A binder to the molybdopterin synthase sulfur carrier subunit from Actinomycetota faces a chemically mixed site, in which acidic and basic side chains lie among aromatic and aliphatic ones on short strands and loops. It has to pair charges and cover nonpolar surface at the same time. All structures here were modelled, and every effect on binding is a prediction drawn from them.

Target sequence: MATLRLFASAREAAGCGSDTFPEKSVGALLDAAIGRYGTPFAEVLPTCRVWLNGEEADRETALQDSDEVAVLPPVSGGL

Starting antibody Fv: VH: QVQLVESGPGRVKPSQTLSLTCTVSGDSISSSGSRWNWIRQPAGKELEWIGRILSNGRANYNPSLKSRVTISVDRSKNEFSLTLNSVTAADTAVYFCGRIDYIENKGYWGQGTLVTVSS VL: AIQMTQSPSTLSASVGDRVTITCRASQDIYGMLAWYQQKPGKAPKLLIYDADELLSGVPTRFSGSGSGTEFTLTISSLQPDDFASYYCQQELQSGTFGRGTKVEIK

Folding the sequences together gives this model.
């Protein structure tokens, strides 16, 4: 199982800060997360950077068990 | 009853290799969401992160140490280890191993072991 | 490298006081910030990860907040057990620690 870590608005949209997924690529994991968390998360995700094990990754990147995927929303422009 | 225990030599000569092992008991090193860390603290100084490893062997290191450091995991022994090459007096510190688990919302640290680099 | 500026370096307080410690990052670290407590001669203890996620077993008087570059640790009513040093750590890249805040009895 790979681990998903969620921050800020992505965490709020999902209703959790961490979760696990059996998917074997970053893209498949993110698609499964949309199915699990629903529309609020689907709307936030396109604005986010996605990291794998501390480095930026694309959707095609393969996942191993115990890999860590982080969804990093931009800091909101609130003053 | 999760415990992490550091083991290795208390003294290492300059230019030699420091090797430490963290033995994990009471849980599996293969837990998803767990990150296995090494940190150190020279006497009277701040904490310094050395690096971390996932159970799949993927590691990240402090850039200032990266050329000299290797962290590895042995799933069969439920251990992870630290190797630091070419040590100097600046590497004298207390070394701690630690586990952070984001799925189970847990954090554990060993008691630490003093490593002195001296002739 | 990401620099972590922690303030104050030393704080004198009494039991029952509200204590606030600040940590600033030199770049956006999103919410990837942890808070540690350390007593002299002891291992550090993780209190908070991901800016505001309290570890199991940590007293609820501890709370964290912030995102982006500015973060705070708050102790709502200081207890005798809380006199210690506190460190922030960013986990986005090199795992840099702040220089620490020593909370001393007034």
């Amino acid at each position: 199982m790979a681990t998903l870590r969620l921050f800020a608005s992505a965490r709020e949209a999902a209703g959790c800060g961490s979760d696990t997924f059996p998917e074997k690529s970053v893209g498949a994991l993110l698609d499964a997360a949309i199915g699990r968390y629903g529309t609020p998360f689907a709307e936030v995700l396109p604005t986010c950077r996605v990291w794998l094990n501390g480095e930026e990754a694309d959707r095609e990147t393969a996942l191993q068990d115990s890999d860590e995927v982080a969804v990093l929303p931009p800091v909101s422009g609130g003053l | 009853q999760v415990q992490l225990v550091e083991s290795g030599p208390g003294r290492v000569k300059p230019s030699q290799t420091l090797s430490l092992t963290c033995t994990v008991s009471g849980d599996s090193i293969s837990s998803s969401g767990s990150r296995w860390n090494w940190i150190r603290q020279p006497a009277g100084k701040e904490l310094e992160w050395i690096g971390r490893i996932l159970s799949n062997g993927r590691a990240n290191y402090n850039p200032s140490l990266k050329s000299r450091v290797t962290i590895s995991v042995d799933r069969s022994k439920n251990e992870f280890s630290l190797t630091l090459n070419s040590v100097t007096a600046a590497d004298t510190a207390v070394y701690f191993c630690g586990r952070i688990d984001y799925i189970e919302n847990k954090g554990y640290w060993g008691q630490g072991t003093l490593v002195t680099v001296s002739s | 490298a990401i620099q972590m500026t922690q303030s104050p370096s030393t704080l004198s307080a009494s039991v029952g006081d509200r204590v606030t410690i600040t940590c600033r990052a030199s770049q956006d670290i999103y919410g990837m910030l942890a808070w540690y407590q350390q007593k002299p001669g002891k291992a550090p203890k993780l209190l908070i990860y991901d800016a505001d996620e309290l570890l199991s077993g940590v007293p609820t008087r501890f709370s964290g907040s912030g995102s982006g570059t500015e973060f705070t640790l708050t102790i709502s009513s200081l207890q005798p057990d809380d006199f210690a040093s506190y460190y922030c750590q960013q986990e986005l890249q090199s795992g840099t620690f702040g220089r620490g805040t020593k909370v001393e009895i007034k």

Antibody residues are marked HC (heavy chain) or LC (light chain) and numbered sequentially along each chain; unmarked residues belong to the target. Each design was compared with the baseline, the best sequence up to that point.

## Design 1: HC 60 and LC 30

With HC N60Q + LC Y30V, the modelled interface improved, and both mutations were kept. In CDR-L1, LC Tyr30 had rested on Leu72 and Pro73. The smaller valine met Phe7, Leu72 and Val75, and LC Leu92 also reached Leu72, suggesting a better fit among these nonpolar groups. HC 60, in CDR-H2, merely traded a glancing contact with Asn53 for one with Gly54.

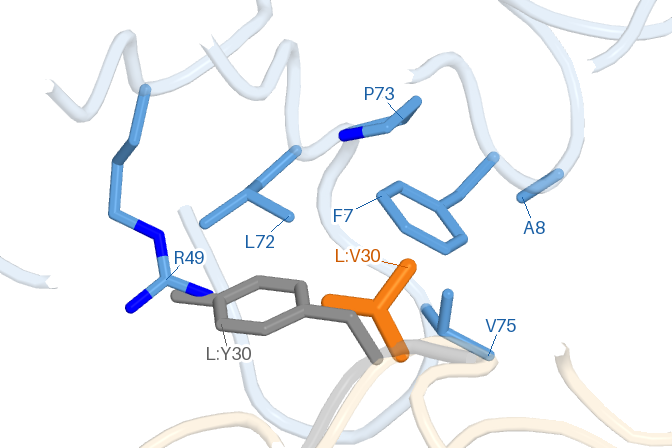
LC Y30V near Phe7, Leu72, Pro73 and Val75, with the old side chain gray, the new one orange and target residues blue. Throughout, dashed lines are the polar contacts of just the one model drawn; the text counts only contacts that most of the models share.

## Design 2: HC 56 and LC 50

HC N56S + LC D50R came out far behind in the prediction. HC Asn56 had hydrogen-bonded to Asp67 and the Asp65 backbone, while LC Asp50 in CDR-L2 had paired with Arg5 and lain against Phe7. The variant could not be placed reliably, so repulsion between the new arginine and Arg5 remained only a plausible cause.

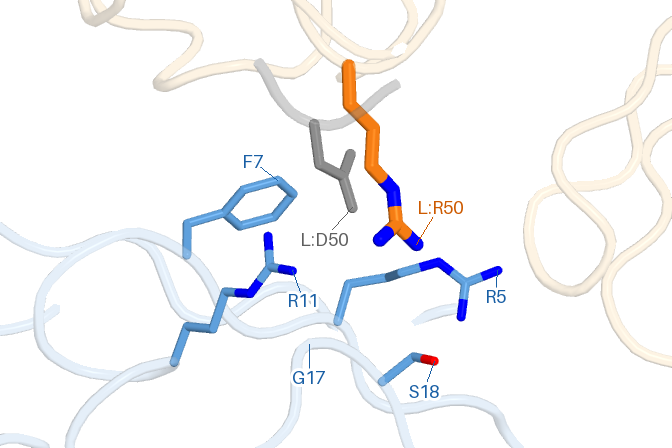
LC D50R with Arg5, Phe7 and Arg11.

## Design 3: HC 34, LC 49 and LC 53

Predicted affinity was higher for HC S34A + LC Y49F + LC E53L, which became the baseline. Neither HC 34 in CDR-H1 nor framework LC 49 held a stable target contact before or after. LC 53 gave up its salt bridge to Arg11, which the leucine only grazed. Elsewhere, HC Arg52 gained a salt bridge to Glu68, and HC Gln60 settled against Asn53, hydrogen-bonding to its backbone. These indirect gains may have outweighed the lost bridge.

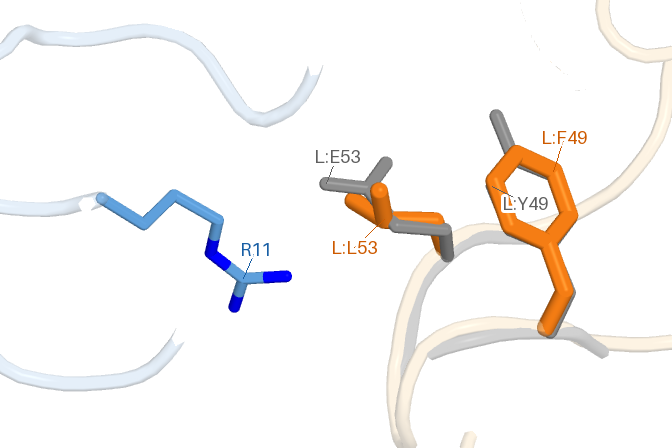
LC E53L + LC Y49F with Arg11.

## Design 4: LC 30 and LC 92

The modelled interface deteriorated sharply with LC V30N + LC L92V. The polar asparagine only brushed the patch around Phe7 that LC Val30 had covered. In CDR-L3, LC Leu92 had spanned Trp51 and Leu72, whereas the shorter valine scarcely reached Trp51. Poorer nonpolar coverage was the likely cost, along with loss of the bridge from HC Arg52 to Glu68.

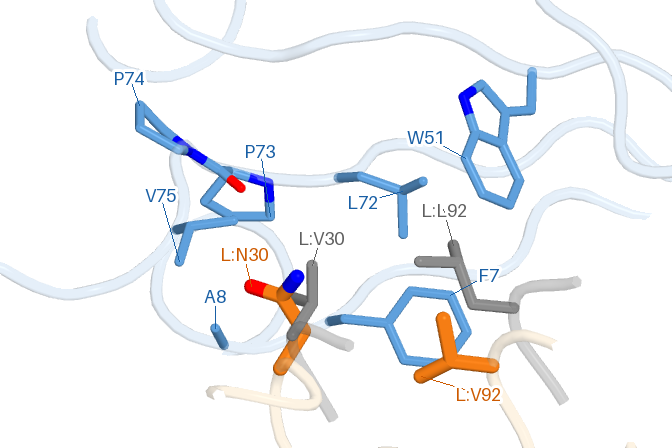
LC V30N + LC L92V with Phe7, Trp51, Leu72 and Val75.

## Design 5: HC 60 and LC 30

HC Q60N + LC V30Y, a reversal of design 1, lowered predicted affinity. The shorter asparagine lost the hydrogen bond to the Asn53 backbone, and the tyrosine retained Leu72 but not Phe7 or Val75. This supported the earlier pair without separating their contributions.

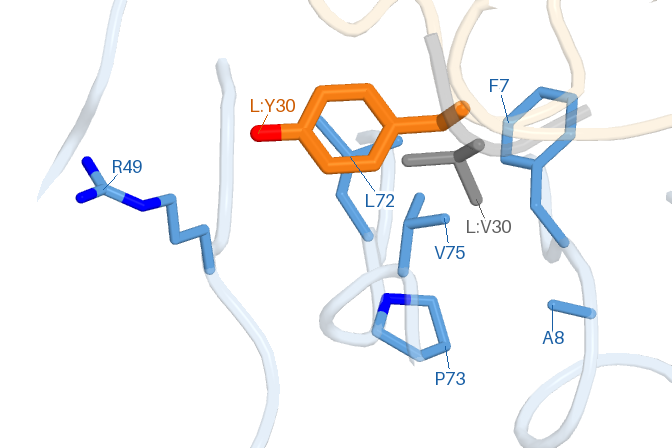
LC V30Y with Phe7, Leu72 and Val75.

## Design 6: HC 35 and HC 55

For HC R35Y + HC S55T, predicted affinity was much lower. In CDR-H1, tyrosine still lay against Glu68 but offered a neutral hydrogen bond in place of the arginine's salt bridge. In CDR-H2, threonine failed to keep the serine's hydrogen bond to Ser66. Either change could have loosened the hold on this polar region.

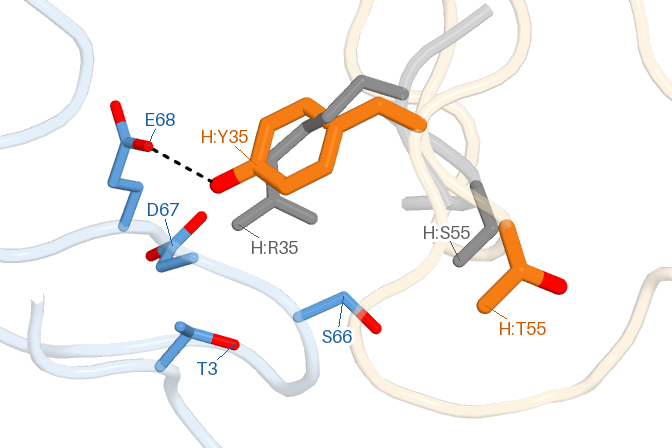
HC R35Y + HC S55T with Ser66 and Glu68.

## Design 7: HC 35 and HC 58

HC R35K + HC R58K left the prediction essentially unchanged and was not adopted. The lysines preserved the respective salt bridges to Glu68 and Asp67, and HC Lys58 in CDR-H2 added a hydrogen bond to Gln64. Positive charge apparently mattered more than arginine's particular shape.

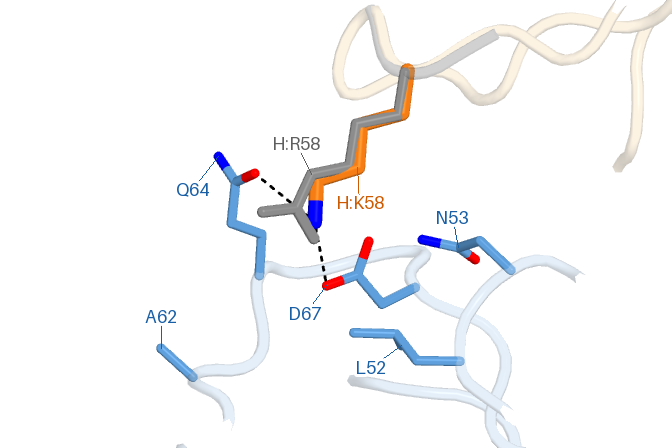
HC R58K with Gln64 and Asp67.

## Design 8: HC 32 and HC 54

HC S32Y + HC L54H came out level in the prediction, so the baseline stood. Both original residues had rested on Ser66. The CDR-H1 tyrosine instead covered Met1 and Asp65, and the CDR-H2 histidine hydrogen-bonded to the Ser66 backbone. HC Gln60 lost its hold on Asn53, perhaps offsetting these gains.

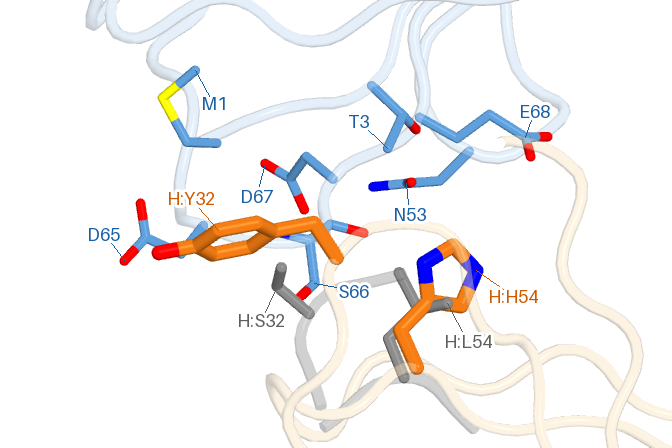
HC S32Y + HC L54H with Met1, Asp65 and Ser66.

## Design 9: HC 105 and LC 29

HC N105H + LC I29V came out ahead in the prediction and was carried forward. Neither position, in CDR-H3 and CDR-L1 respectively, engaged the target consistently in either form, and LC Val30 lost contact with Val75. The contacts did not explain the improvement.

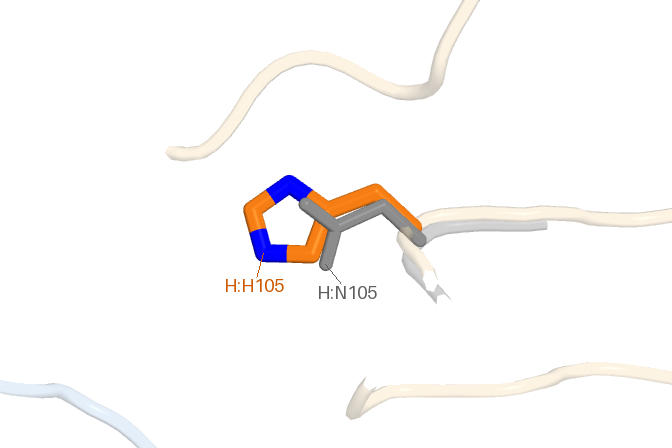
HC N105H, with no target residue close enough to be drawn.

## Design 10: HC 35, HC 54 and HC 56

Predicted affinity fell steeply with HC R35Q + HC L54I + HC N56V. Glutamine reduced the Glu68 salt bridge to a hydrogen bond. Valine, lacking a polar side chain, lay against Gln64 and gave up the asparagine's bonds to Asp65 and Asp67. Isoleucine sat more firmly on Ser66 and Asp67 than leucine had, which seemingly could not compensate.

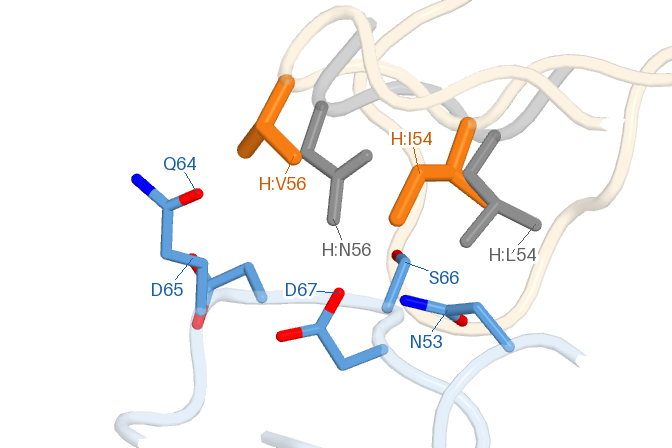
HC L54I + HC N56V with Gln64, Asp65, Ser66 and Asp67.

## Design 11: HC 102 and LC 32

HC Y102S + LC M32F made the modelled interface much worse. In CDR-H3, serine kept the tyrosine's contact with Arg5 and backbone hydrogen bond to Ser18, and added a bond to Glu68. In CDR-L1, phenylalanine extended the methionine's contact with Phe7 to Arg5, Ala70 and Leu72. These added contacts left the decline unexplained, although HC Arg35 now lay near the like-charged Arg5.

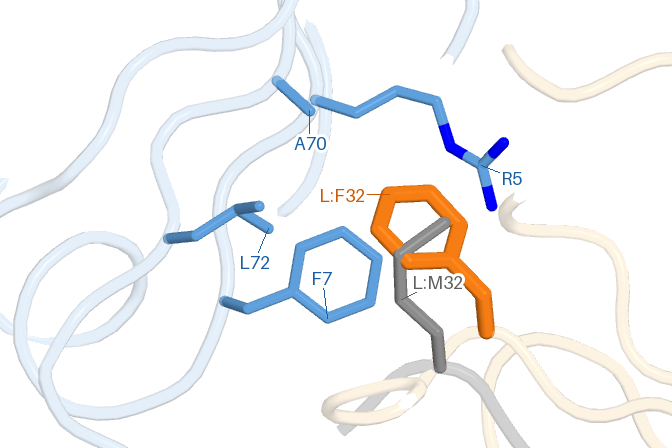
LC M32F with Arg5, Phe7, Ala70 and Leu72.

## Design 12: HC 54 and HC 56

The prediction put HC L54F + HC N56V far behind the baseline. Phenylalanine pressed on Ser66, which leucine had only skimmed, and valine lay against Asp65 and Ser66 without the asparagine's hydrogen bonds. HC Arg58 also stopped packing against Gln64 and Asp67. Nonpolar contact again seemed a poor substitute for hydrogen bonding to this acidic loop.

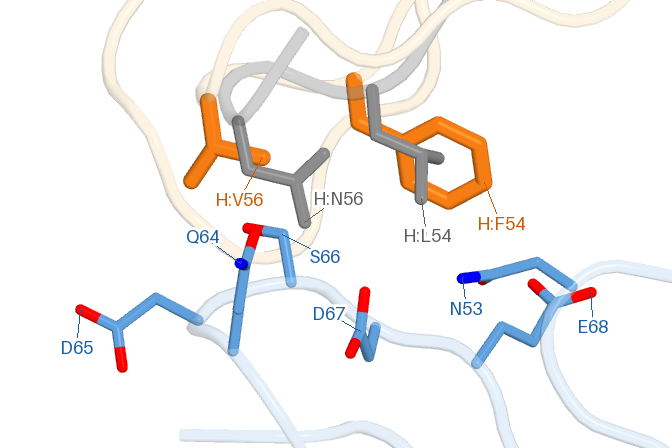
HC N56V + HC L54F with Asp65, Ser66 and Asp67.

## Design 13: HC 52 and HC 60

With HC R52K + HC Q60T, both in CDR-H2, predicted affinity was lower. The arginine had bridged to Glu68 despite the nearby Arg5, whereas lysine hardly reached Glu68. Threonine lost the glutamine's contacts with Asn53. Both replacements were probably too short.

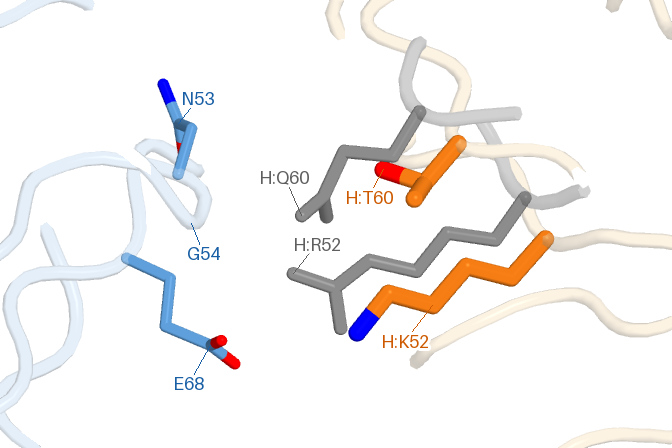
HC R52K + HC Q60T with Asn53 and Glu68.

## Design 14: HC 52, HC 60 and HC 102

HC R52H + HC Q60E + HC Y102M caused a large deterioration in the modelled interface. The antibody shifted, with histidine leaving Glu68 for Gly78 and Leu79, and glutamate leaving Asn53 to graze Val75 and Ser76. Methionine only skimmed Arg5 and Phe7, without the bond to Ser18. The movement obscured each mutation's share.

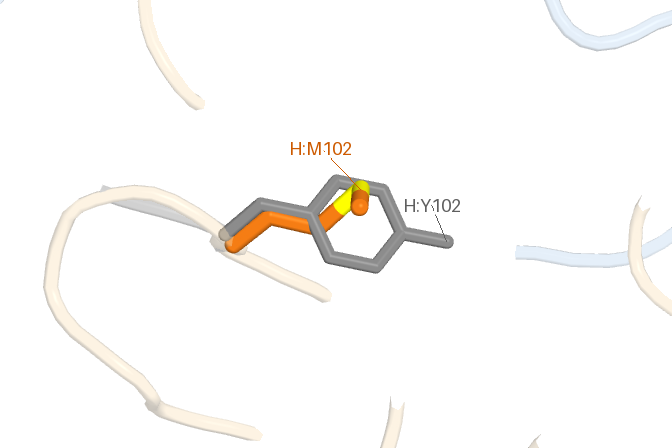
HC Y102M, with the old binder laid onto the new pose and no target residue close enough to be drawn.

## Design 15: HC 104 and HC 106

Predicted affinity held steady with HC E104D + HC K106S, and the baseline was retained. These CDR-H3 positions made no lasting target contact before or after, consistent with their tolerating shorter side chains.

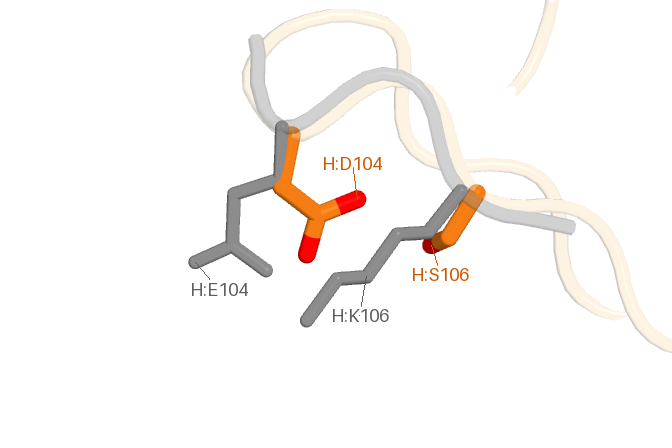
HC E104D + HC K106S, with no target residue close enough to be drawn.

## Design 16: LC 28 and LC 50

LC D28N + LC D50E gave a much lower predicted affinity. In CDR-L1, asparagine exchanged a hydrogen bond to the Val75 backbone for one to Ser76, while resting on Val75. Glutamate kept the aspartate's contacts with Arg5, Phe7 and Arg11 and added a salt bridge to Arg11. The local contacts did not account for the drop, though HC Gln60 lost its bond to Asn53.

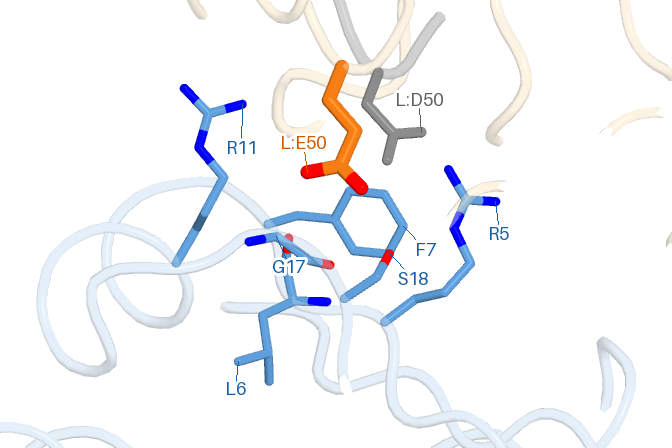
LC D50E with Arg5, Phe7 and Arg11.

## What the target asks of a binder

Design 9 was the best overall and came out far ahead of the start in the prediction. It carried HC S34A + HC N60Q + HC N105H and LC I29V + LC Y30V + LC Y49F + LC E53L.

Final sequence: VH: QVQLVESGPGRVKPSQTLSLTCTVSGDSISSSGARWNWIRQPAGKELEWIGRILSNGRAQYNPSLKSRVTISVDRSKNEFSLTLNSVTAADTAVYFCGRIDYIEHKGYWGQGTLVTVSS VL: AIQMTQSPSTLSASVGDRVTITCRASQDVVGMLAWYQQKPGKAPKLLIFDADLLLSGVPTRFSGSGSGTEFTLTISSLQPDDFASYYCQQELQSGTFGRGTKVEIK

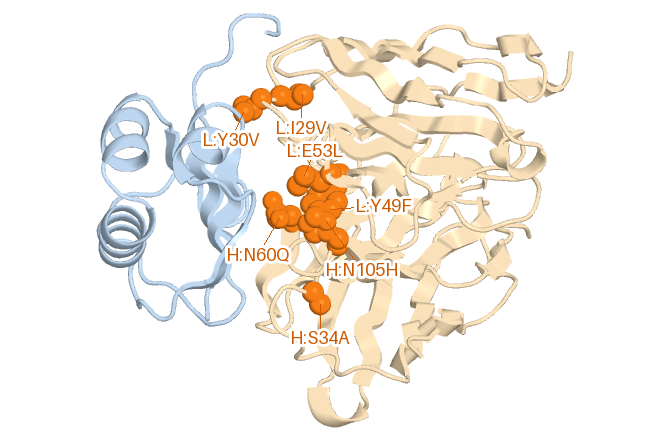
The final complex, with the target pale blue, the binder pale orange and side chains that differ from the start as orange spheres.

Because mutations were always combined, preferences at single positions remained inferences. Around Asp65 to Glu68, the predictions favored positive charge at HC 35 and HC 58, arginine at HC 52, and hydrogen bonds from HC Ser55 and HC Asn56, with HC Gln60 reaching Asn53. The nonpolar surface of Phe7, Trp51 and Leu72 suited LC Val30, LC Met32 and LC Leu92. Arg5 and Arg11 were met by LC Asp50 and LC Asp52, while HC Tyr102 lay on Arg5 and HC Ile103 covered Thr3, Ser18 and Asp19.

The predictions argued against neutralizing HC 35, replacing HC Asn56 or HC Tyr102, shortening HC 60 or LC 92, placing tyrosine or asparagine at LC 30, and altering LC Asp50, even to glutamate. Added contacts alone did not reliably improve the modelled interface.